# Reading substitutions in a minibinder against a PIN domain nuclease

The starting design is a 90-residue minibinder that rests its first and third helices against a PIN domain nuclease from a Cytophagales toxin-antitoxin system. Every structure and binding outcome here is a computed prediction, with nothing measured at the bench.

Target sequence: MPLLLDTHALLWFIGGDNQLSAQARKLIEDPSNRVMVSTISLVEMTIKIKLNKLSLKKPLNEIYRDIRSAFIEVLPISPSHLIEYQNVPLYAEHRDPFDRLIIATAVVEKPEVISLDPKFQYYKDLVDIRW

Starting binder: QDSEGDLLVKWAFRRAISDGNEPAEVAVRAFRAAIEGYRREPEGFLEALREAFDLLRSIGLEGAEIIRLYRRVRAEQKSDAHGPDLEALL

A model of the two together, with the target as the first chain:
Amino acid sequence: MPLLLDTHALLWFIGGDNQLSAQARKLIEDPSNRVMVSTISLVEMTIKIKLNKLSLKKPLNEIYRDIRSAFIEVLPISPSHLIEYQNVPLYAEHRDPFDRLIIATAVVEKPEVISLDPKFQYYKDLVDIRW
Amino acid sequence: QDSEGDLLVKWAFRRAISDGNEPAEVAVRAFRAAIEGYRREPEGFLEALREAFDLLRSIGLEGAEIIRLYRRVRAEQKSDAHGPDLEALL
Repeated sequence: MPLLLDTHALLWFIGGDNQLSAQARKLIEDPSNRVMVSTISLVEMTIKIKLNKLSLKKPLNEIYRDIRSAFIEVLPISPSHLIEYQNVPLYAEHRDPFDRLIIATAVVEKPEVISLDPKFQYYKDLVDIRW
Repeated sequence: QDSEGDLLVKWAFRRAISDGNEPAEVAVRAFRAAIEGYRREPEGFLEALREAFDLLRSIGLEGAEIIRLYRRVRAEQKSDAHGPDLEALL
């Protein structure tokens, strides 16, 4: 089953953080599942760290190594994802460009999206969301 | 493409990372899983062990430490049921 992690689900998994649900943890640990994270999430982390809006327990290069060690595929941003972004509805309550790019990626790639973010529920008719 | 050995090693790495383990502990858990899978399916597991070695180097372990950790885990096994020779991995 293809899984696409949002940025927080990724960080909670590799950080061993109990904010990740038991169901999400089991899905990600299941070796039969293809687990992905978008390059968009890596861009988001880089920007938010510089802006002091995100603090990591380890350096970003160690996060990248942990992603690789957990057999989590880093999905590159493709033209198809960027084109689909134009079709993602803009809600007044949800304008985060990183999250909307992750949604666009999920529309194209059709994974199960692993996210706790209640704002992702605005897109439940476009993408499958699990927690 | 995924043999039983590949799945056990992948699970061990994901589990160890999810538990917040340091690289040396990740190595020990991965090698235990790999040797157990080697007993069941030797040919499928040689590739998984080689990948595990390469991955452990990429997360910051020195080659000599990886070899030492593998030898230690291998020695913990019964002598007649231990994993492959280091030359097969290198």

Helix 1 supplies most of the interface. Binder L7, K10 and W11 gather around target P31, while binder K10 and F13 touch target F71. Binder R14 hydrogen bonds to the target backbone at I28, D30, N33, A70 and F71, and neighboring R15 forms a salt bridge with target E29. Further along, binder I17 meets target I14, D66 and A70, and binder S18 meets target F13, R25 and E29. Helix 3 adds L55 and I59, which lie along the target stretch from R65 to F71.

Each round is compared with the parent, meaning the best design so far.

## Round 1: L55->R

Against the starting design, L55->R is predicted to make a far better binder. The helix 3 leucine lies against target R68, S69 and F71. Arginine keeps the F71 contact and adds a hydrogen bond to the R68 backbone, while binder S58 gains a backbone hydrogen bond with target R65. The site probably suits a long aliphatic stem with a polar tip. R55 is carried forward.

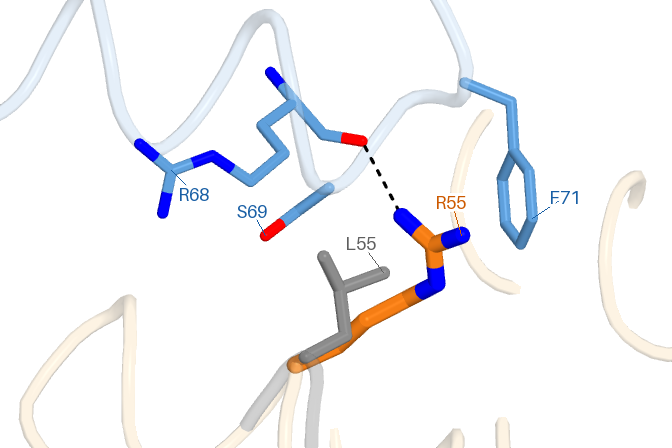
L55->R beside target R68, S69 and F71, with the old side chain gray, the new one orange and target residues blue. Each close-up shows one of several predicted models, with close polar atoms joined by dashes; the text follows the consensus of the predictions, so the two can differ.

## Round 2: R15->P and I17->F

Introduced together, R15->P and I17->F are a large setback for predicted binding. In the parent, R15 pairs with target E29, and I17 fits against target I14, S69 and A70. The variant cannot be placed reliably on the target. Proline may disrupt helix 1, and phenylalanine may be too bulky, but their effects cannot be separated.

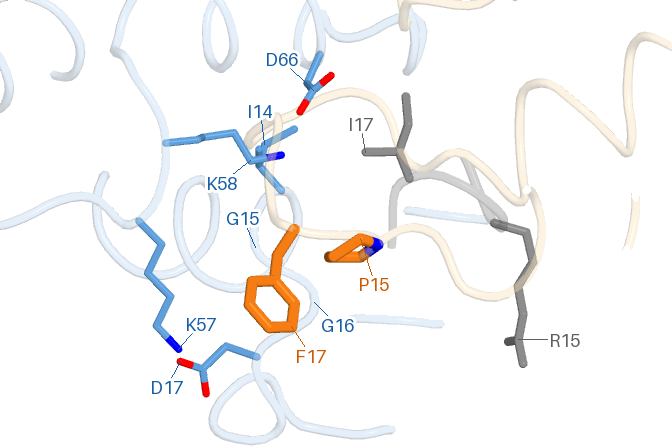
I17->F and R15->P overlaid on the parent's pose, near target I14, G16, D17 and D66.

## Round 3: D6->M and W11->Q

Set against the parent, the variant with D6->M and W11->Q shows superior computed binding. Binder D6 has no stable partner, whereas methionine reaches target F71. Glutamine keeps tryptophan's contact with target P31. Binder V9 also joins in at target F71 and D54 pairs with target R68, although binder S18 loses its hold on target E29. Fuller nonpolar cover of the F71 ring is a plausible reason, though neither substitution is tested alone. Both are carried forward.

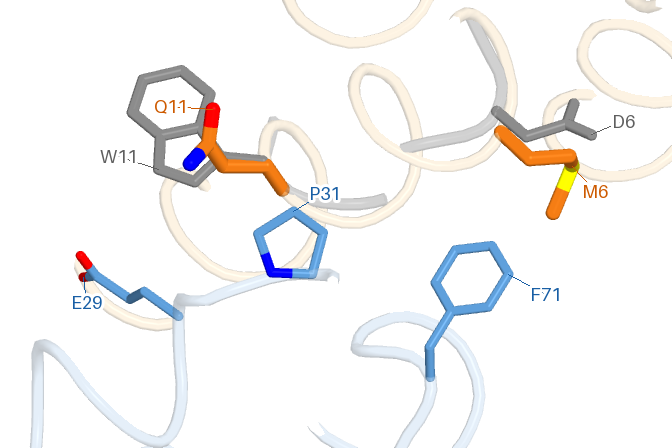
W11->Q and D6->M with target E29, P31 and F71.

## Round 4: R14->Q, S18->L and D19->W

Carrying R14->Q, S18->L and D19->W, the binder is expected to attach far less firmly. No dependable bound arrangement emerges. Glutamine is shorter than arginine and uncharged, so it probably cannot reproduce the hydrogen bonds to the target backbone. Leucine also cannot make serine's hydrogen bond to target R25, so the blame may be shared. Binder D19 has no regular contact to lose.

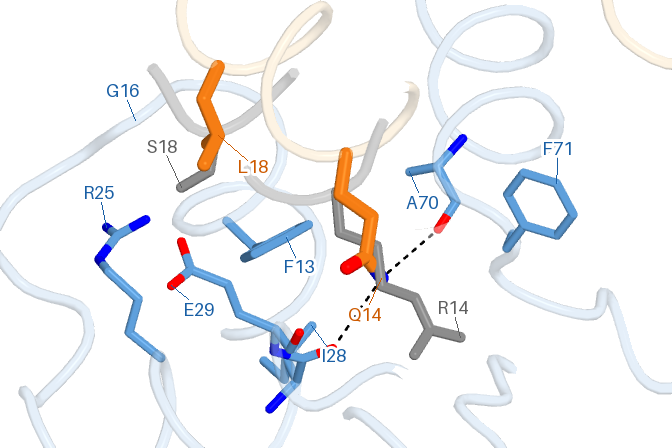
R14->Q and S18->L among target F13, R25, I28, E29, A70 and F71.

## Round 5: I59->S

For I59->S versus the parent, the predicted verdict is about equivalent. Isoleucine leans on target R65, while serine only grazes target R65 and S69. This helix 3 contact appears to contribute little. The parent keeps I59.

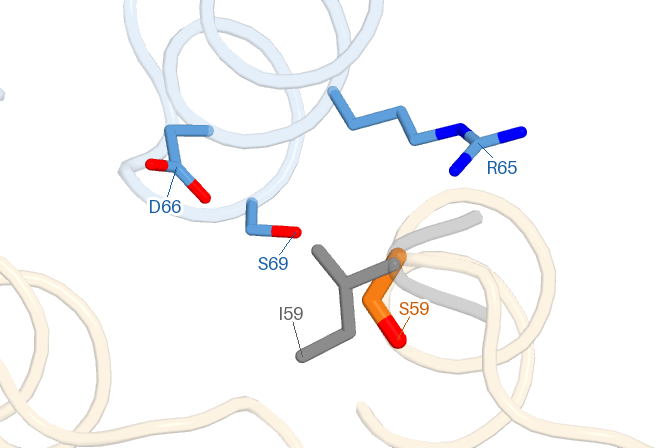
I59->S near target R65, D66 and S69.

## Round 6: K10->I and D19->W

With K10->I and D19->W, modelled binding is roughly at parity with the parent. Isoleucine touches target P31 and F71 as lysine does, suggesting that the carbon chain matters more here than the charge. The tryptophan only brushes target E29. Neither is kept.

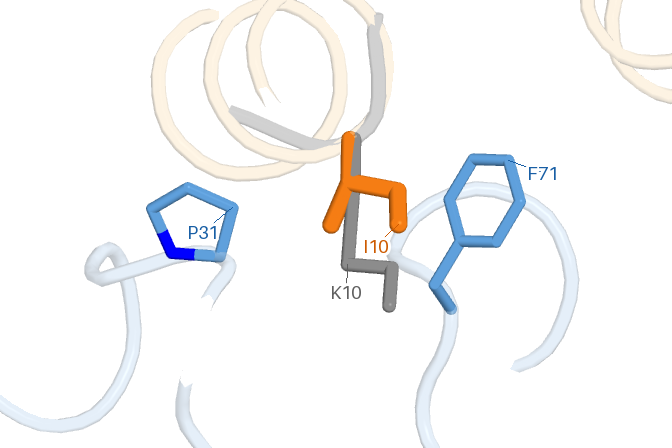
K10->I with target P31 and F71.

## Round 7: V9->L and K10->Y

Against the parent, V9->L and K10->Y are predicted to leave a far poorer binder. Leucine loses valine's contact with target F71, while tyrosine still touches target P31 and F71. Binder R14 also loses its hydrogen bond to the target I28 backbone. The V9 contact disappears harmlessly in rounds 5 and 6, so a likelier explanation is that added bulk nudges helix 1 out of place.

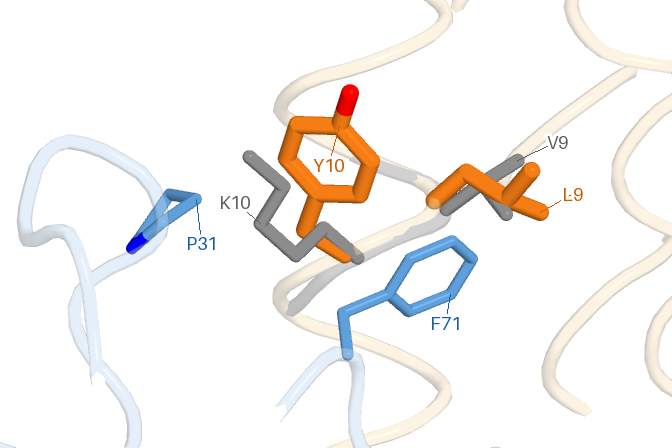
K10->Y and V9->L with target P31 and F71.

## Round 8: H82->P

Introduced into a binder loop, H82->P is an essentially neutral change for predicted binding. Neither residue has a lasting contact with the target. Hydrogen bonds appear elsewhere, including one from binder S58 to target S69, without a clear benefit. The parent stands.

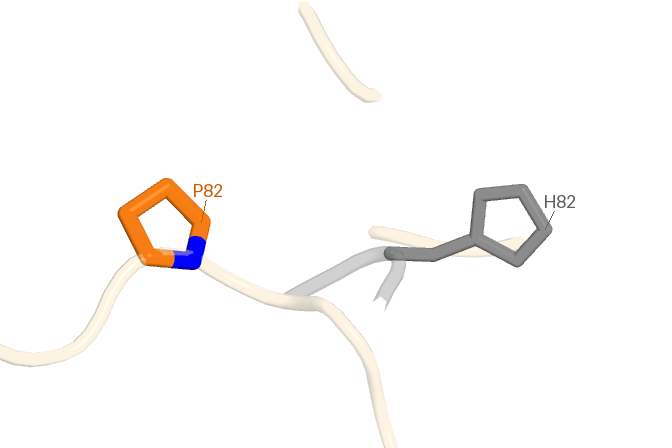
H82->P with the parent overlaid on the new pose, and no target residue close enough to draw.

## Round 9: R14->L, I17->L and S58->N

Set against the parent, the variant with R14->L, I17->L and S58->N shows inferior computed binding. Binder L14 touches target F13, E29 and A70, but its side chain cannot donate hydrogen bonds. Binder L17 stays beside target D66 and A70 and loses I14. Binder N58 adds hydrogen bonds to target S69 and the R65 backbone. Losing the arginine's network probably outweighs those additions.

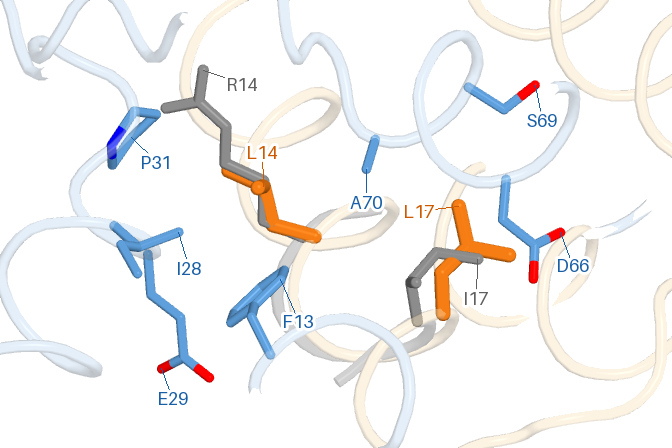
R14->L and I17->L among target F13, I28, E29, D66, S69 and A70.

## Round 10: V9->I and D54->A

Carrying V9->I and D54->A, the binder is expected to attach about as firmly as before. Isoleucine preserves valine's contact with target F71. Alanine gives up the salt bridge to target R68, which looks dispensable, as surface ion pairs competing with water often are. Neither is kept.

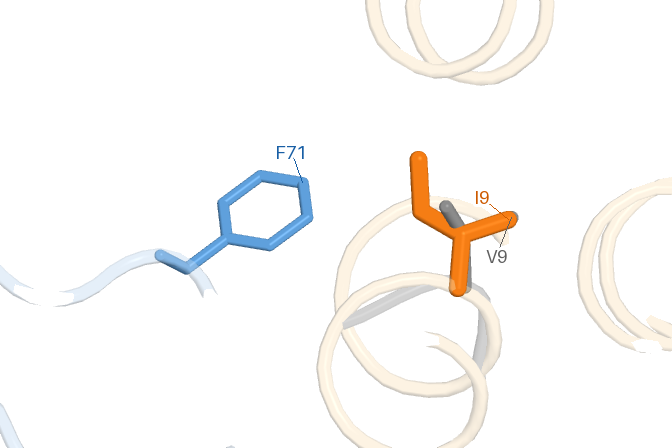
V9->I beside target F71.

## Round 11: L7->F, K10->M and Q11->L

For L7->F, K10->M and Q11->L versus the parent, predicted binding is about equivalent. All three positions still meet target P31, with methionine retaining target F71 and leucine adding target E29. Extra hydrophobicity around this proline seems to buy nothing, and the parent stays.

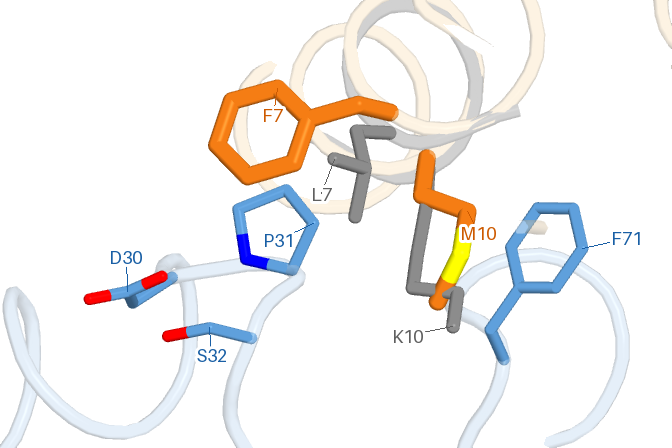
K10->M and L7->F with target D30, P31, S32 and F71.

## Round 12: F13->T, D54->E and R55->W

With F13->T, D54->E and R55->W, modelled binding shows a large loss. Threonine touches target F71 and hydrogen bonds to the S69 backbone, but offers much less surface than phenylalanine. Glutamate drops the salt bridge to target R68. Tryptophan engages only target S69, giving up arginine's contacts with R68 and F71. Since the salt bridge looks expendable in round 10, binder positions 13 and 55 are the likelier causes.

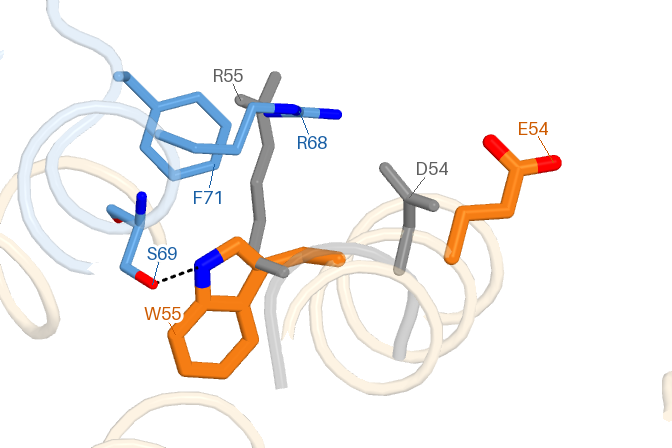
R55->W and D54->E with target R68, S69 and F71.

## Round 13: E51->L, D54->E and S58->K

Against the parent, E51->L, D54->E and S58->K are predicted to leave binding about unchanged. Leucine takes over the contact with target F71, and lysine, like serine, only skims target R65 and R68. Binder E54 again has no stable partner, which supports the reading of round 12. None is carried forward.

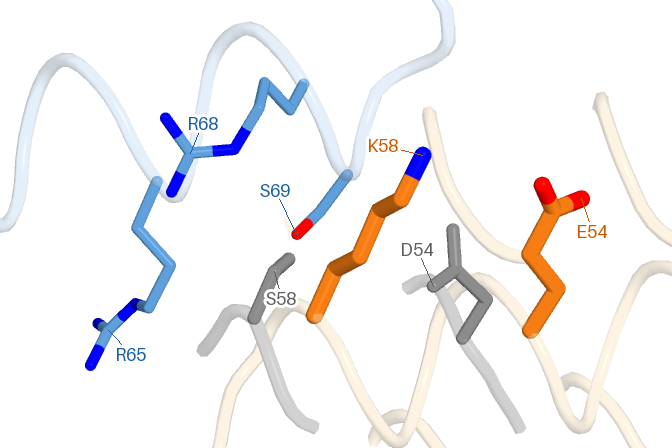
S58->K and D54->E near target R65, R68 and S69.

## Round 14: F13->K, R15->Y and D54->M

Introduced together, F13->K, R15->Y and D54->M are a major setback for predicted binding. The variant has no trustworthy placement, so only the old contacts offer clues. A charge replaces the ring lying against target S69 and F71, and the salt bridge partners of target E29 and R68 both go. The helix 1 substitutions are the stronger suspects.

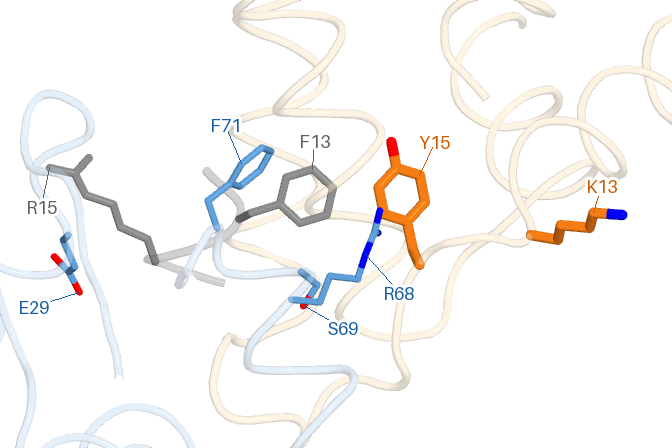
F13->K and R15->Y overlaid on the parent's pose, with target E29, R68, S69 and F71.

## Round 15: D54->Q

Set against the parent, the D54->Q variant is practically indistinguishable in computed binding. Glutamine loses the salt bridge to target R68 and finds no replacement. This single substitution is the cleanest evidence that the pair is optional. The parent keeps D54.

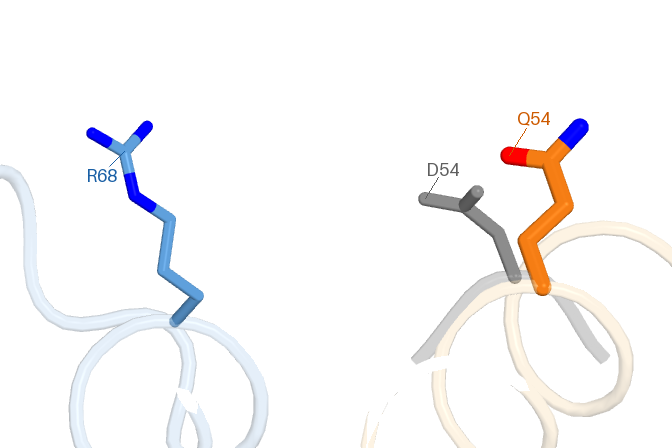
D54->Q beside target R68.

## Round 16: R14->M

Carrying R14->M, the binder is expected to attach less firmly. Methionine still rests against target E29 and A70, but all of arginine's hydrogen bonds to the backbone vanish, and some contacts from binder V9, D54 and R55 go too. As with leucine in round 9, nonpolar packing seems a poor replacement for a group that satisfies backbone carbonyls.

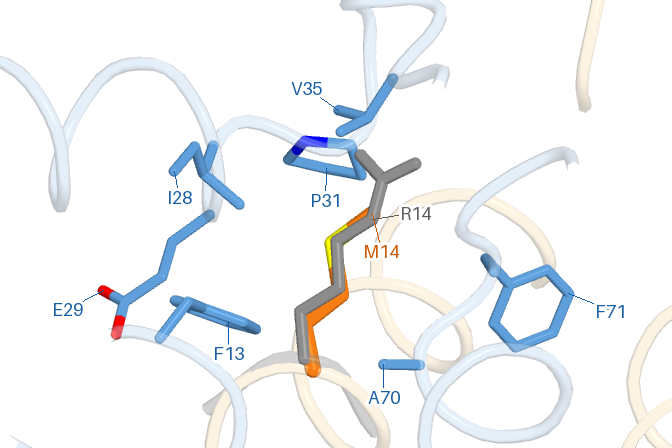
R14->M among target I28, E29, P31, V35, A70 and F71.

## Round 17: S18->W, I59->S and G83->D

For S18->W, I59->S and G83->D versus the parent, predicted binding is better. Where serine reaches target F13 and R25, tryptophan spreads across both and onto target loop residues G16, D17, N18 and L20. Binder S59 sits loosely by target R65 and S69, and D83 is in a loop with no stable contact. With I59->S neutral in round 5, the broad indole ring is the likely contributor, though it is not tested alone. All three are carried forward.

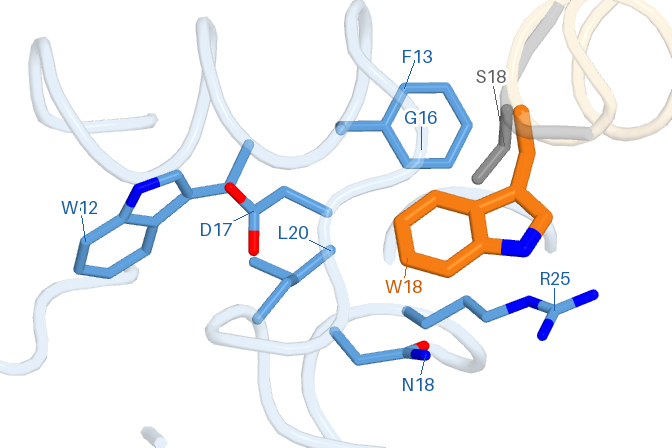
S18->W with target W12, F13, G16, D17, N18, L20 and R25.

## Round 18: V9->M, R14->W and I17->Y

With V9->M, R14->W and I17->Y, modelled binding suffers a large loss, and no convincing complex forms. In the parent, V9 touches target F71, R14 bonds to the target backbone, and I17 fits among target I14, D66, S69 and A70. Large rings at the latter two positions may crowd the interface as well as removing the arginine's hydrogen bonds.

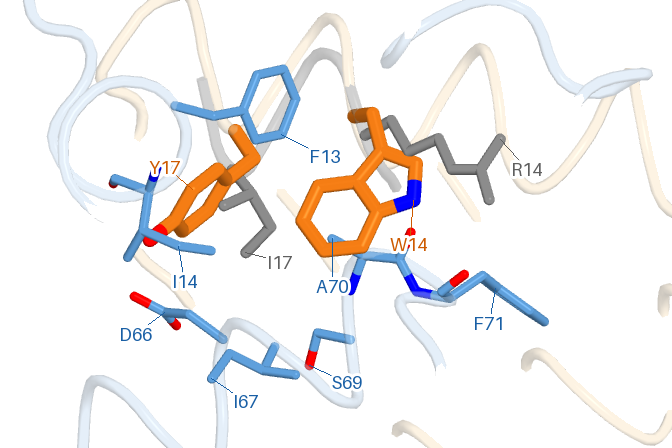
R14->W and I17->Y overlaid on the parent's pose, with target F13, I14, D66, S69, A70 and F71.

## Round 19: W18->F

Against the parent, W18->F is predicted to leave binding much the same. Phenylalanine keeps target F13, G16, L20 and R25 but no longer reaches D17 or N18, while binder D19 gains a salt bridge to target R25. A smaller ring appears sufficient. The parent keeps W18.

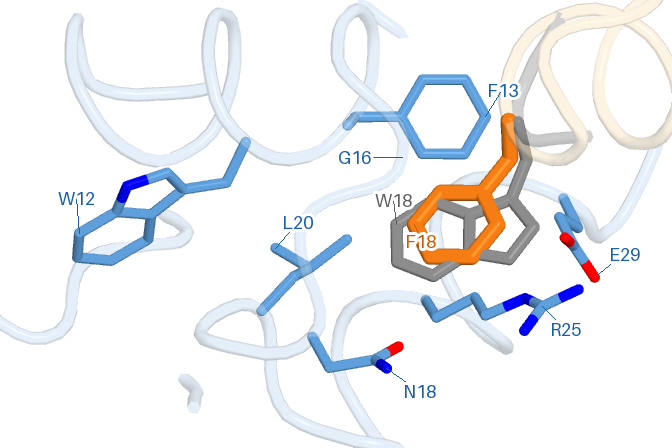
W18->F with target W12, F13, G16, N18, L20, R25 and E29.

## The final design and what the predictions favor

The best design is the round 17 variant, carrying D6->M, W11->Q, S18->W, L55->R, I59->S and G83->D. It is predicted to bind far better than the start.

Final binder: QDSEGMLLVKQAFRRAIWDGNEPAEVAVRAFRAAIEGYRREPEGFLEALREAFDRLRSSGLEGAEIIRLYRRVRAEQKSDAHDPDLEALL

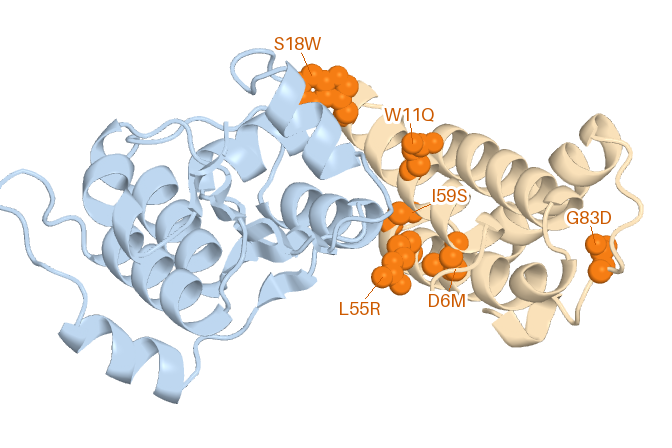
The final complex, with the target pale blue, the binder pale orange and side chains that differ from the start as orange spheres.

The predictions most clearly favor arginine at binder positions 14 and 55, where it combines packing with hydrogen bonds to the target backbone. They also favor an aromatic ring at position 18, against target F13 and the adjoining loop. On evidence from combined substitutions, they support keeping binder M6 and F13 against target F71, R15 opposite target E29, and I17 beside target A70.

Binder positions 7, 11, 51, 54, 58 and 59 look tolerant of the replacements tried, and position 10 accepts lysine, isoleucine or methionine. The clearest thing to avoid is replacing R14. Predicted binding also drops sharply in combinations that put proline in helix 1, place an aromatic ring at position 17, remove the ring at position 13, or pair L9 with Y10.